Engineer: How does the starting nanobody sit on its target, the bacterial ribonuclease VapC?

Target: MVFVDTSALYALLDRDDAHHQEAAQAFVDLLRRRVRLHTHAYVVVESFALVQRRLGMEAARVLAHDLLGVVRVAPVDEGLHQAALTATLASGRRDVSLVDWTSFLFMRDRKIEKAFAYDAHFWEQGFKPVQENHG

Starting design: QVQLQESGGGLVQAGGSLRLSCAASGSSSRPKGMGWYRQAPGKQREFVAISLRRLRLSAGSVKGRFTISRDNAKNTVYLQMNSLEPEDTAVYYCNVIQDGVDYWGQGTQVTVSA

Modelled complex:
């Protein structure tokens, strides 16, 4: 199982993103290996807000139909929301968002070890990238 | 079972163009992804391009020169290869992802002469 972060979804959609080519290769490999891809509702909301603003509605349609069509999206229940909010405020770090903390706790709850992401905070939390060992 | 029929390969001079096509048959549903890989002599098979419903991704080495397109009504994917270079010489393989299964064509030879 692999967790999909906003940074990976964005990199796939923006051809000018520094990680675009790397993300394209990783995504194709994940599809071919039939790796189960997971994310949560806060990533979806964040991704749409970013994509609509920076890339426009055609990119938003690609996000909705092509990318989220192959990613299982879980709801963020009250327990996960409250735990993530507590972690966000307790950490005191401006650079690690509520969405990030929701992702880290989601991954730990589901025992997901690998992230498809271009956000170094995932590695700081002890998660692994998909491309080094997933192939 | 999905059957793949590739066509369009051949010999072309550097700077020239070729159009590869791959038709998928044996299923009534549309493939999720259709694309192309290539393998040059002595090298590993490498990604060239893929098309999902709308999303089109290509390798950096062919960016701006190769264009992938797809006719969903015919379950056919095309690779328009422009500004061909001798380094593009390879066997090109059609790849289709349908119902979680990964299908490969037999390959078509593309040779680019100097």
């Amino acid at each position: 199982m692999v967790f999909v972060d906003t940074s990976a979804l964005y990199a796939l959609l923006d051809r000018d993103d520094a990680h675009h080519q790397e993300a394209a290769q990783a995504f194709v490999d994940l599809l071919r290996r039939r790796v189960r891809l997971h994310t949560h509702a806060y990533v979806v909301v964040e991704s749409f807000a970013l994509v609509q603003r920076r890339l426009g509605m055609e990119a938003a349609r690609v996000l909705a139909h092509d990318l989220l069509g192959v990613v299982r999206v879980a709801p963020v229940d009250e327990g996960l929301h409250q735990a993530a909010l507590t972690a966000t405020l307790a950490s005191g770090r401006r650079d690690v968002s509520l969405v990030d903390w929701t992702s880290f706790l989601f991954m730990r709850d589901r025992k997901i070890e690998k992230a498809f992401a271009y956000d170094a905070h995932f590695w700081e939390q002890g998660f692994k990238p998909v491309q080094e060992n997933h192939g | 079972q999905v059957q793949l029929q590739e066509s369009g390969g051949g010999l072309v001079q550097a700077g020239g163009s070729l159009r590869l096509s791959c038709a998928a048959s044996g299923s009534s549903s549309r493939p999720k992804g259709m694309g192309w890989y290539r393998q040059a002599p002595g090298k590993q098979r490498e990604f060239v391009a893929i098309s999902l419903r709308r999303l089109r991704l290509s390798a950096g080495s062919v960016k701006g020169r190769f264009t992938i397109s797809r006719d969903n009504a015919k379950n056919t994917v095309y690779l328009q290869m422009n500004s061909l270079e001798p380094e593009d010489t390879a066997v090109y393989y059609c790849n289709v992802i349908q119902d979680g299964v990964d299908y490969w064509g037999q390959g078509t030879q593309v040779t680019v002469s100097a």

Analyst: The structures and binding effects here are all computed, not measured. Numbering is sequential along each chain. The binder's CDR2 leucines, L52, L55 and L57, cover a helical target patch including L12, A24, F27, V62 and L67, while the backbones of binder R54 and L55 hydrogen-bond to target D66. Framework Y37 and F47 meet target R32 and V28 respectively, and CDR3 reaches target R34.

Engineer: How would you categorise the first trial, I50M in CDR2: affinity-enhancing, reducing or neutral?

Analyst: Neutral, by prediction, so the starting design remains the current lead. Methionine rests against target V28, which isoleucine only grazes, while binder R54 loses contact with target R61.

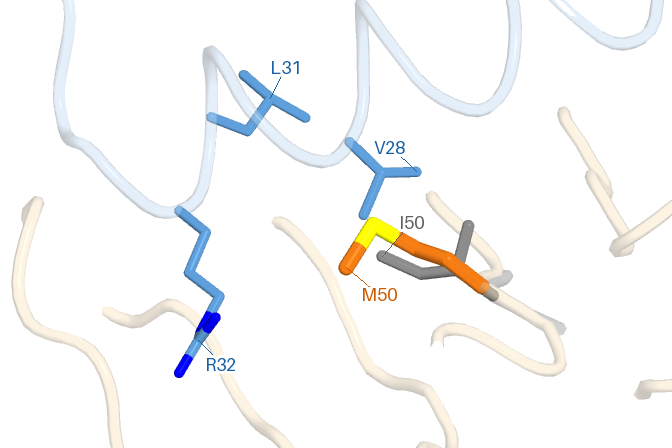
I50M, with the old side chain gray, the new one orange, and target V28, L31 and R32 blue. Each close-up shows one of several predicted models, with close polar atoms joined by dashes; some don't hold up in repeat predictions, and the text doesn't count them.

Engineer: Would L57I be preferred over the current lead?

Analyst: No, the lead is predicted to bind far better. Leucine nestles against target L12 and A24; with isoleucine, the binder cannot be placed reliably. Both are hydrophobic, so branching nearer the backbone may spoil the fit.

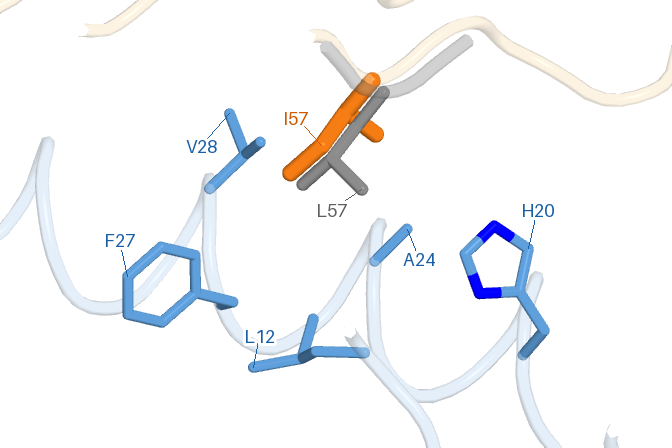
L57I beside target L12, A24 and F27.

Engineer: Should L55K go into the affinity-maturation round?

Analyst: No, it severely undermines predicted binding. Leucine lies against target V62, D66 and L67, whereas the lysine variant has no dependable placement. Burying a charge probably costs more than nearby D66 can repay.

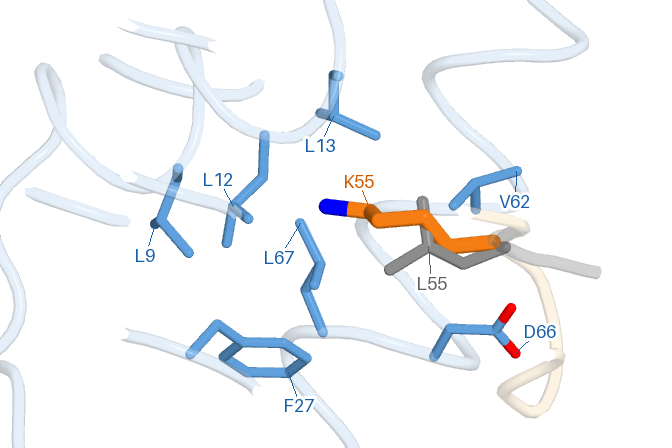
L55K laid onto the earlier pose, with target F27, V62, D66 and L67.

Engineer: How would you categorise I50Y+R53Q+A59L, all in CDR2?

Analyst: Affinity-enhancing in the predictions, and it becomes the current lead. Y50 makes fuller contact with target V28, while positions 53 and 59 still only brush target D66 and Q21. Binder F47, L52 and L55 gain contacts with target Q25, L31 and F27 respectively. That suggests snugger seating, though no single mutation can take the credit.

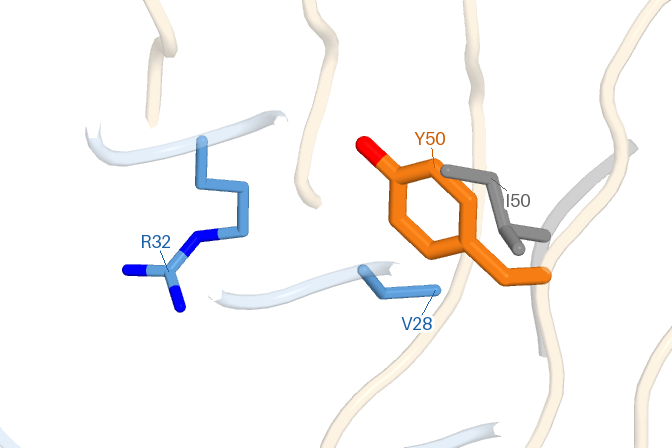
I50Y beside target V28 and R32.

Engineer: Would V101R in CDR3 be preferred for engaging the target?

Analyst: Yes, it is expected to bind better and becomes the current lead. Valine and arginine both merely skim target R34, so the contacts don't explain the gain.

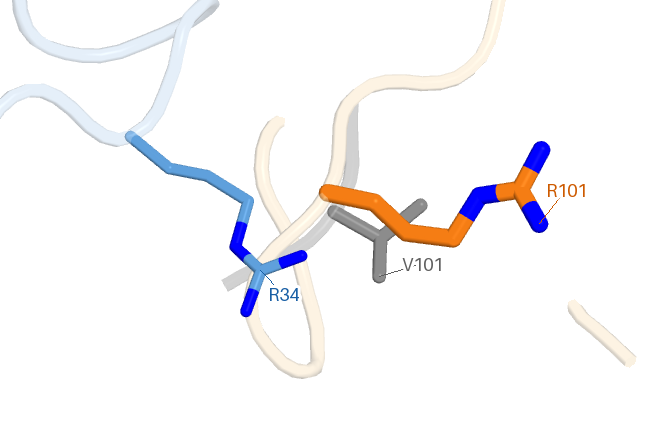
V101R beside target R34.

Engineer: Should R54L+S58Y+D102E go into maturation?

Analyst: Optional; predicted binding is about the same, and the lead stays. L54 trades target R61 for H65, keeping the V62 contact and backbone bond to D66. Y58 gains a backbone bond to target Q21, and E102 preserves CDR3's salt bridge to target R32. Retaining backbone bonding and the acidic charge may explain the tolerance.

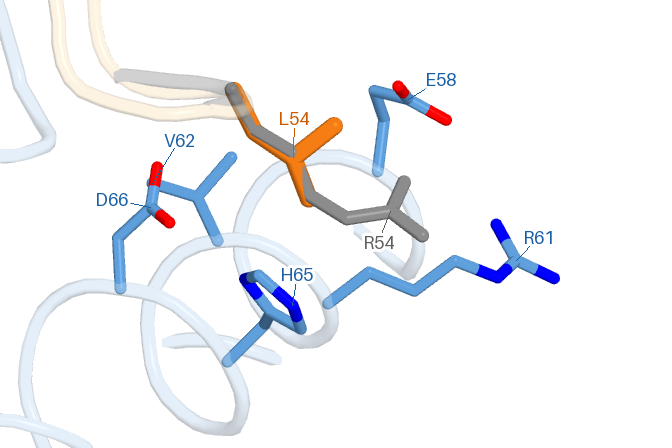
R54L beside target R61, V62, H65 and D66.

Engineer: Which category fits L55F+N95E+I97E?

Analyst: Strongly affinity-reducing, as modelled. F55 adds target L12 and L67, and position 95 remains marginal. In CDR3, E97 gives up isoleucine's packing against target L31 and R32 for a salt bridge to R34, and binder D102 also switches from R32 to R34. Losing that hydrophobic contact may be costly, but the mutations aren't separated.

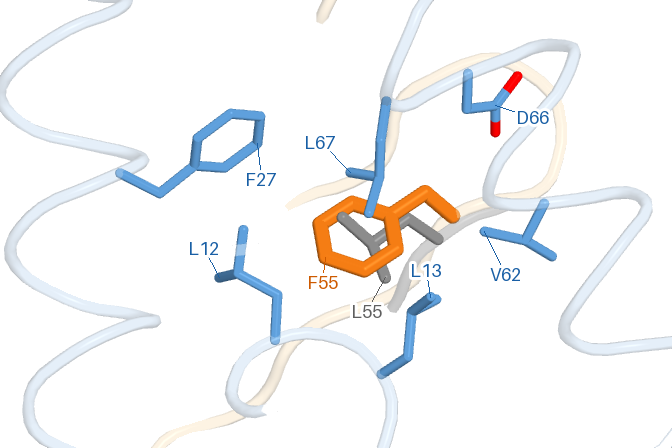
L55F beside target L12, F27, V62 and L67.

Engineer: Would K32L+S58Y+G100N be preferred over the current lead?

Analyst: Yes, it is predicted to bind better and takes over as lead. In CDR1, L32 settles against target V70, which lysine only grazes in the previous lead, a plausible hydrophobic match. Y58 adds a backbone bond to target Q21, and N100 keeps glycine's to target R34. Which mutation matters is unresolved.

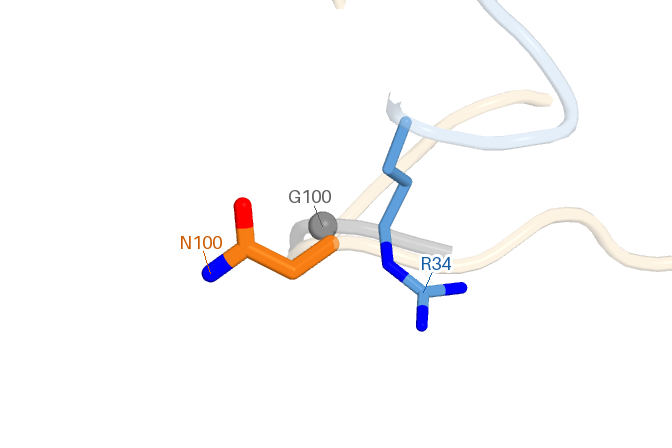
G100N beside target R34.

Engineer: Should R30T go into maturation?

Analyst: Optional; computed binding seems unaffected, so the lead keeps R30. Neither side chain at this CDR1 position touches the target consistently, which probably explains the indifference.

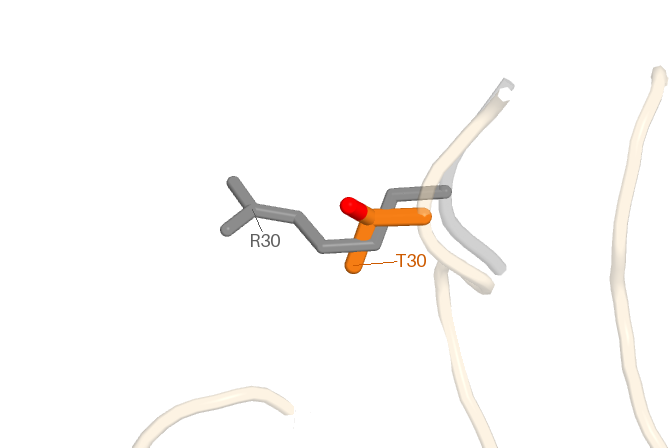
R30T, with no target residue close enough to draw.

Engineer: How would you categorise L32T+L55K+Y58Q?

Analyst: Sharply affinity-reducing, by prediction. T32 loses target V70, K55 loses F27, V62 and D66, and Q58 exchanges the Q21 bond for a faint touch on R15. The binder shifts, making new framework contacts while its L52 and R54 leave target D66. L55K is the likeliest cause, given its effect alone.

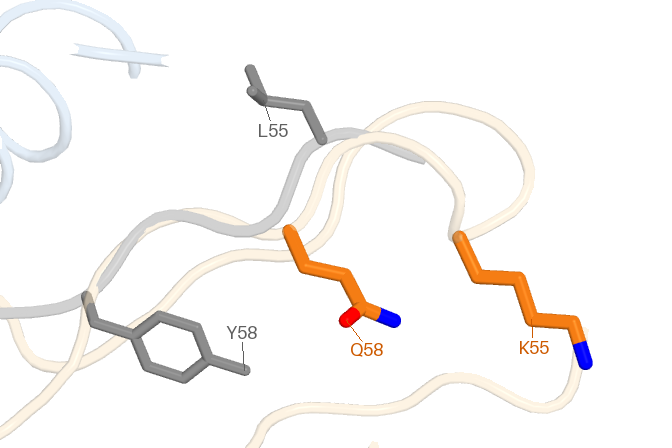
L55K and Y58Q, with the old binder laid onto the new pose and no target residue close enough to draw.

Engineer: Would L32P+L57Q+I97M be preferred?

Analyst: No, the current lead is expected to bind far better. Its side chains here meet target V70, L12 and A24, and L31 and R32, respectively; the variant's placement is uncertain. Polar glutamine may suit its hydrophobic site poorly, and proline could distort CDR1.

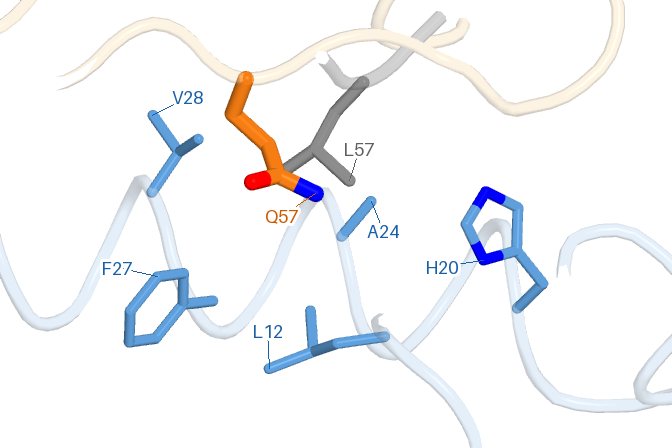
L57Q beside target L12, A24 and F27.

Engineer: Does N100V belong in the maturation round?

Analyst: It's optional; modelled binding hardly changes, and the lead keeps N100. Valine only brushes target R34, without asparagine's backbone bond, suggesting that this bond contributes little.

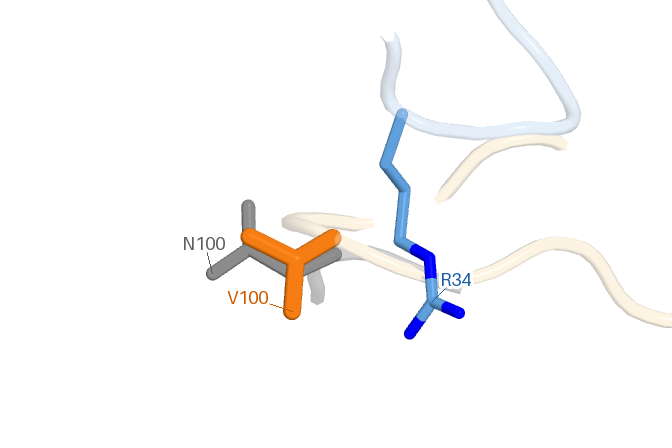
N100V beside target R34.

Engineer: Which category fits Y50N+I97A+D102R?

Analyst: Affinity-reducing, by a large predicted margin. In the lead, Y50 contacts target V28, I97 contacts L31 and R32, and D102 pairs with R32. No trustworthy arrangement emerges for the variant. The smaller side chains probably sacrifice packing, while R102 could repel target R32.

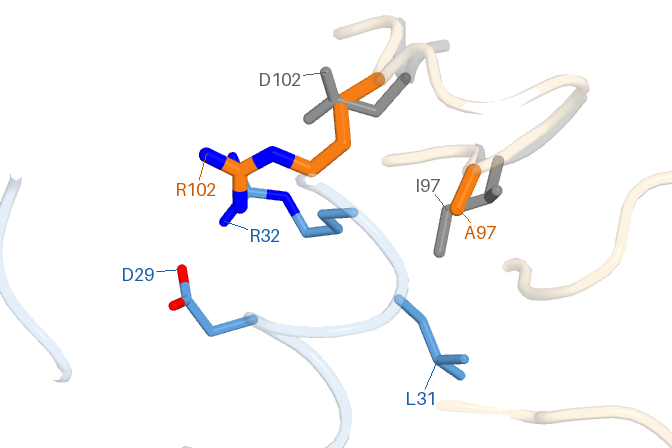
D102R and I97A laid onto the earlier pose, with target D29, L31 and R32.

Engineer: Would L52V+L57I+Y58F be preferred over the current lead?

Analyst: No, the lead binds far better in the predictions. V52 keeps target F27 and L31 but loses D66, I57 keeps A24 but loses L12, and F58 retains the backbone bond to Q21. Binder L55 also lets go of target D66, although R54 gains a salt bridge there. L57I is heavily penalised alone and may account for much of this.

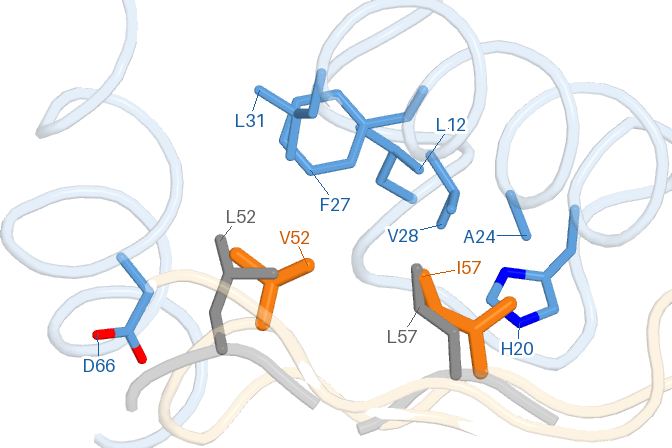
L57I and L52V beside target L12, A24, F27, L31 and D66.

Engineer: Should L52K+N95Q+I97H go into maturation?

Analyst: No, it greatly weakens predicted binding. The lead's L52 lies against target F27, L31 and D66, its N95 against R32, and its I97 against L31 and R32. The variant cannot be positioned with confidence. Charged or polar groups around target L31 may be responsible, though this trial isolates none.

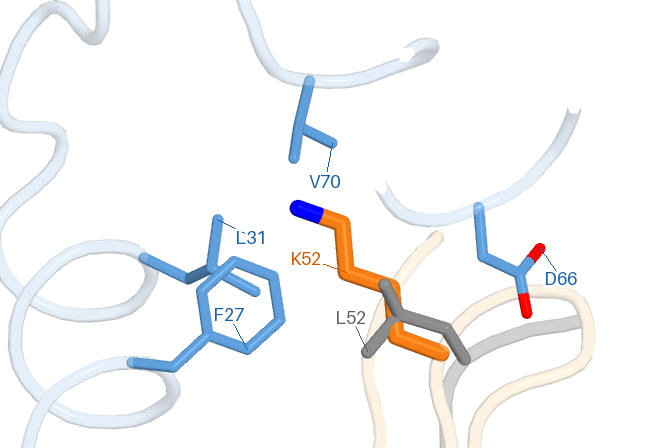
L52K laid onto the earlier pose, with target F27, L31, D66 and V70.

Engineer: Which design comes out best overall?

Analyst: The one carrying K32L+I50Y+R53Q+S58Y+A59L+G100N+V101R. It is predicted to bind far better than the start, with a confidently modelled interface.

Final design: QVQLQESGGGLVQAGGSLRLSCAASGSSSRPLGMGWYRQAPGKQREFVAYSLQRLRLYLGSVKGRFTISRDNAKNTVYLQMNSLEPEDTAVYYCNVIQDNRDYWGQGTQVTVSA

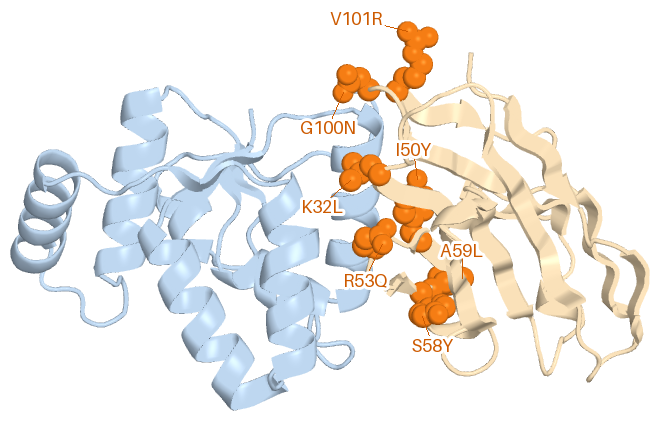
The final complex, with the target pale blue, the binder pale orange, and side chains that differ from the start as orange spheres.

Engineer: What does this target want from a binder?

Analyst: The predictions favor leucines at binder positions 52, 55 and 57, covering the hydrophobic surface around target L12, A24, F27, L31 and V62, with backbone bonds to target D66 and Q21 alongside. They also favor hydrophobic I97 against target L31 and R32, and an acidic residue at 102 paired with R32. Binder L32 against target V70 and Y50 against V28 accompany gains. The evidence for L32, Y50, L52, I97 and position 102 comes from combined mutations, whereas R101 helps alone, for unclear reasons.

Binder positions 30, 54 and 100 tolerate the substitutions tried. The clearest things to avoid are lysine at 55 and isoleucine at 57; polar or small residues at 97 and charge reversal at 102 are also suspect. Within the hydrophobic patch, predicted binding seems to depend on side-chain shape as well as greasiness.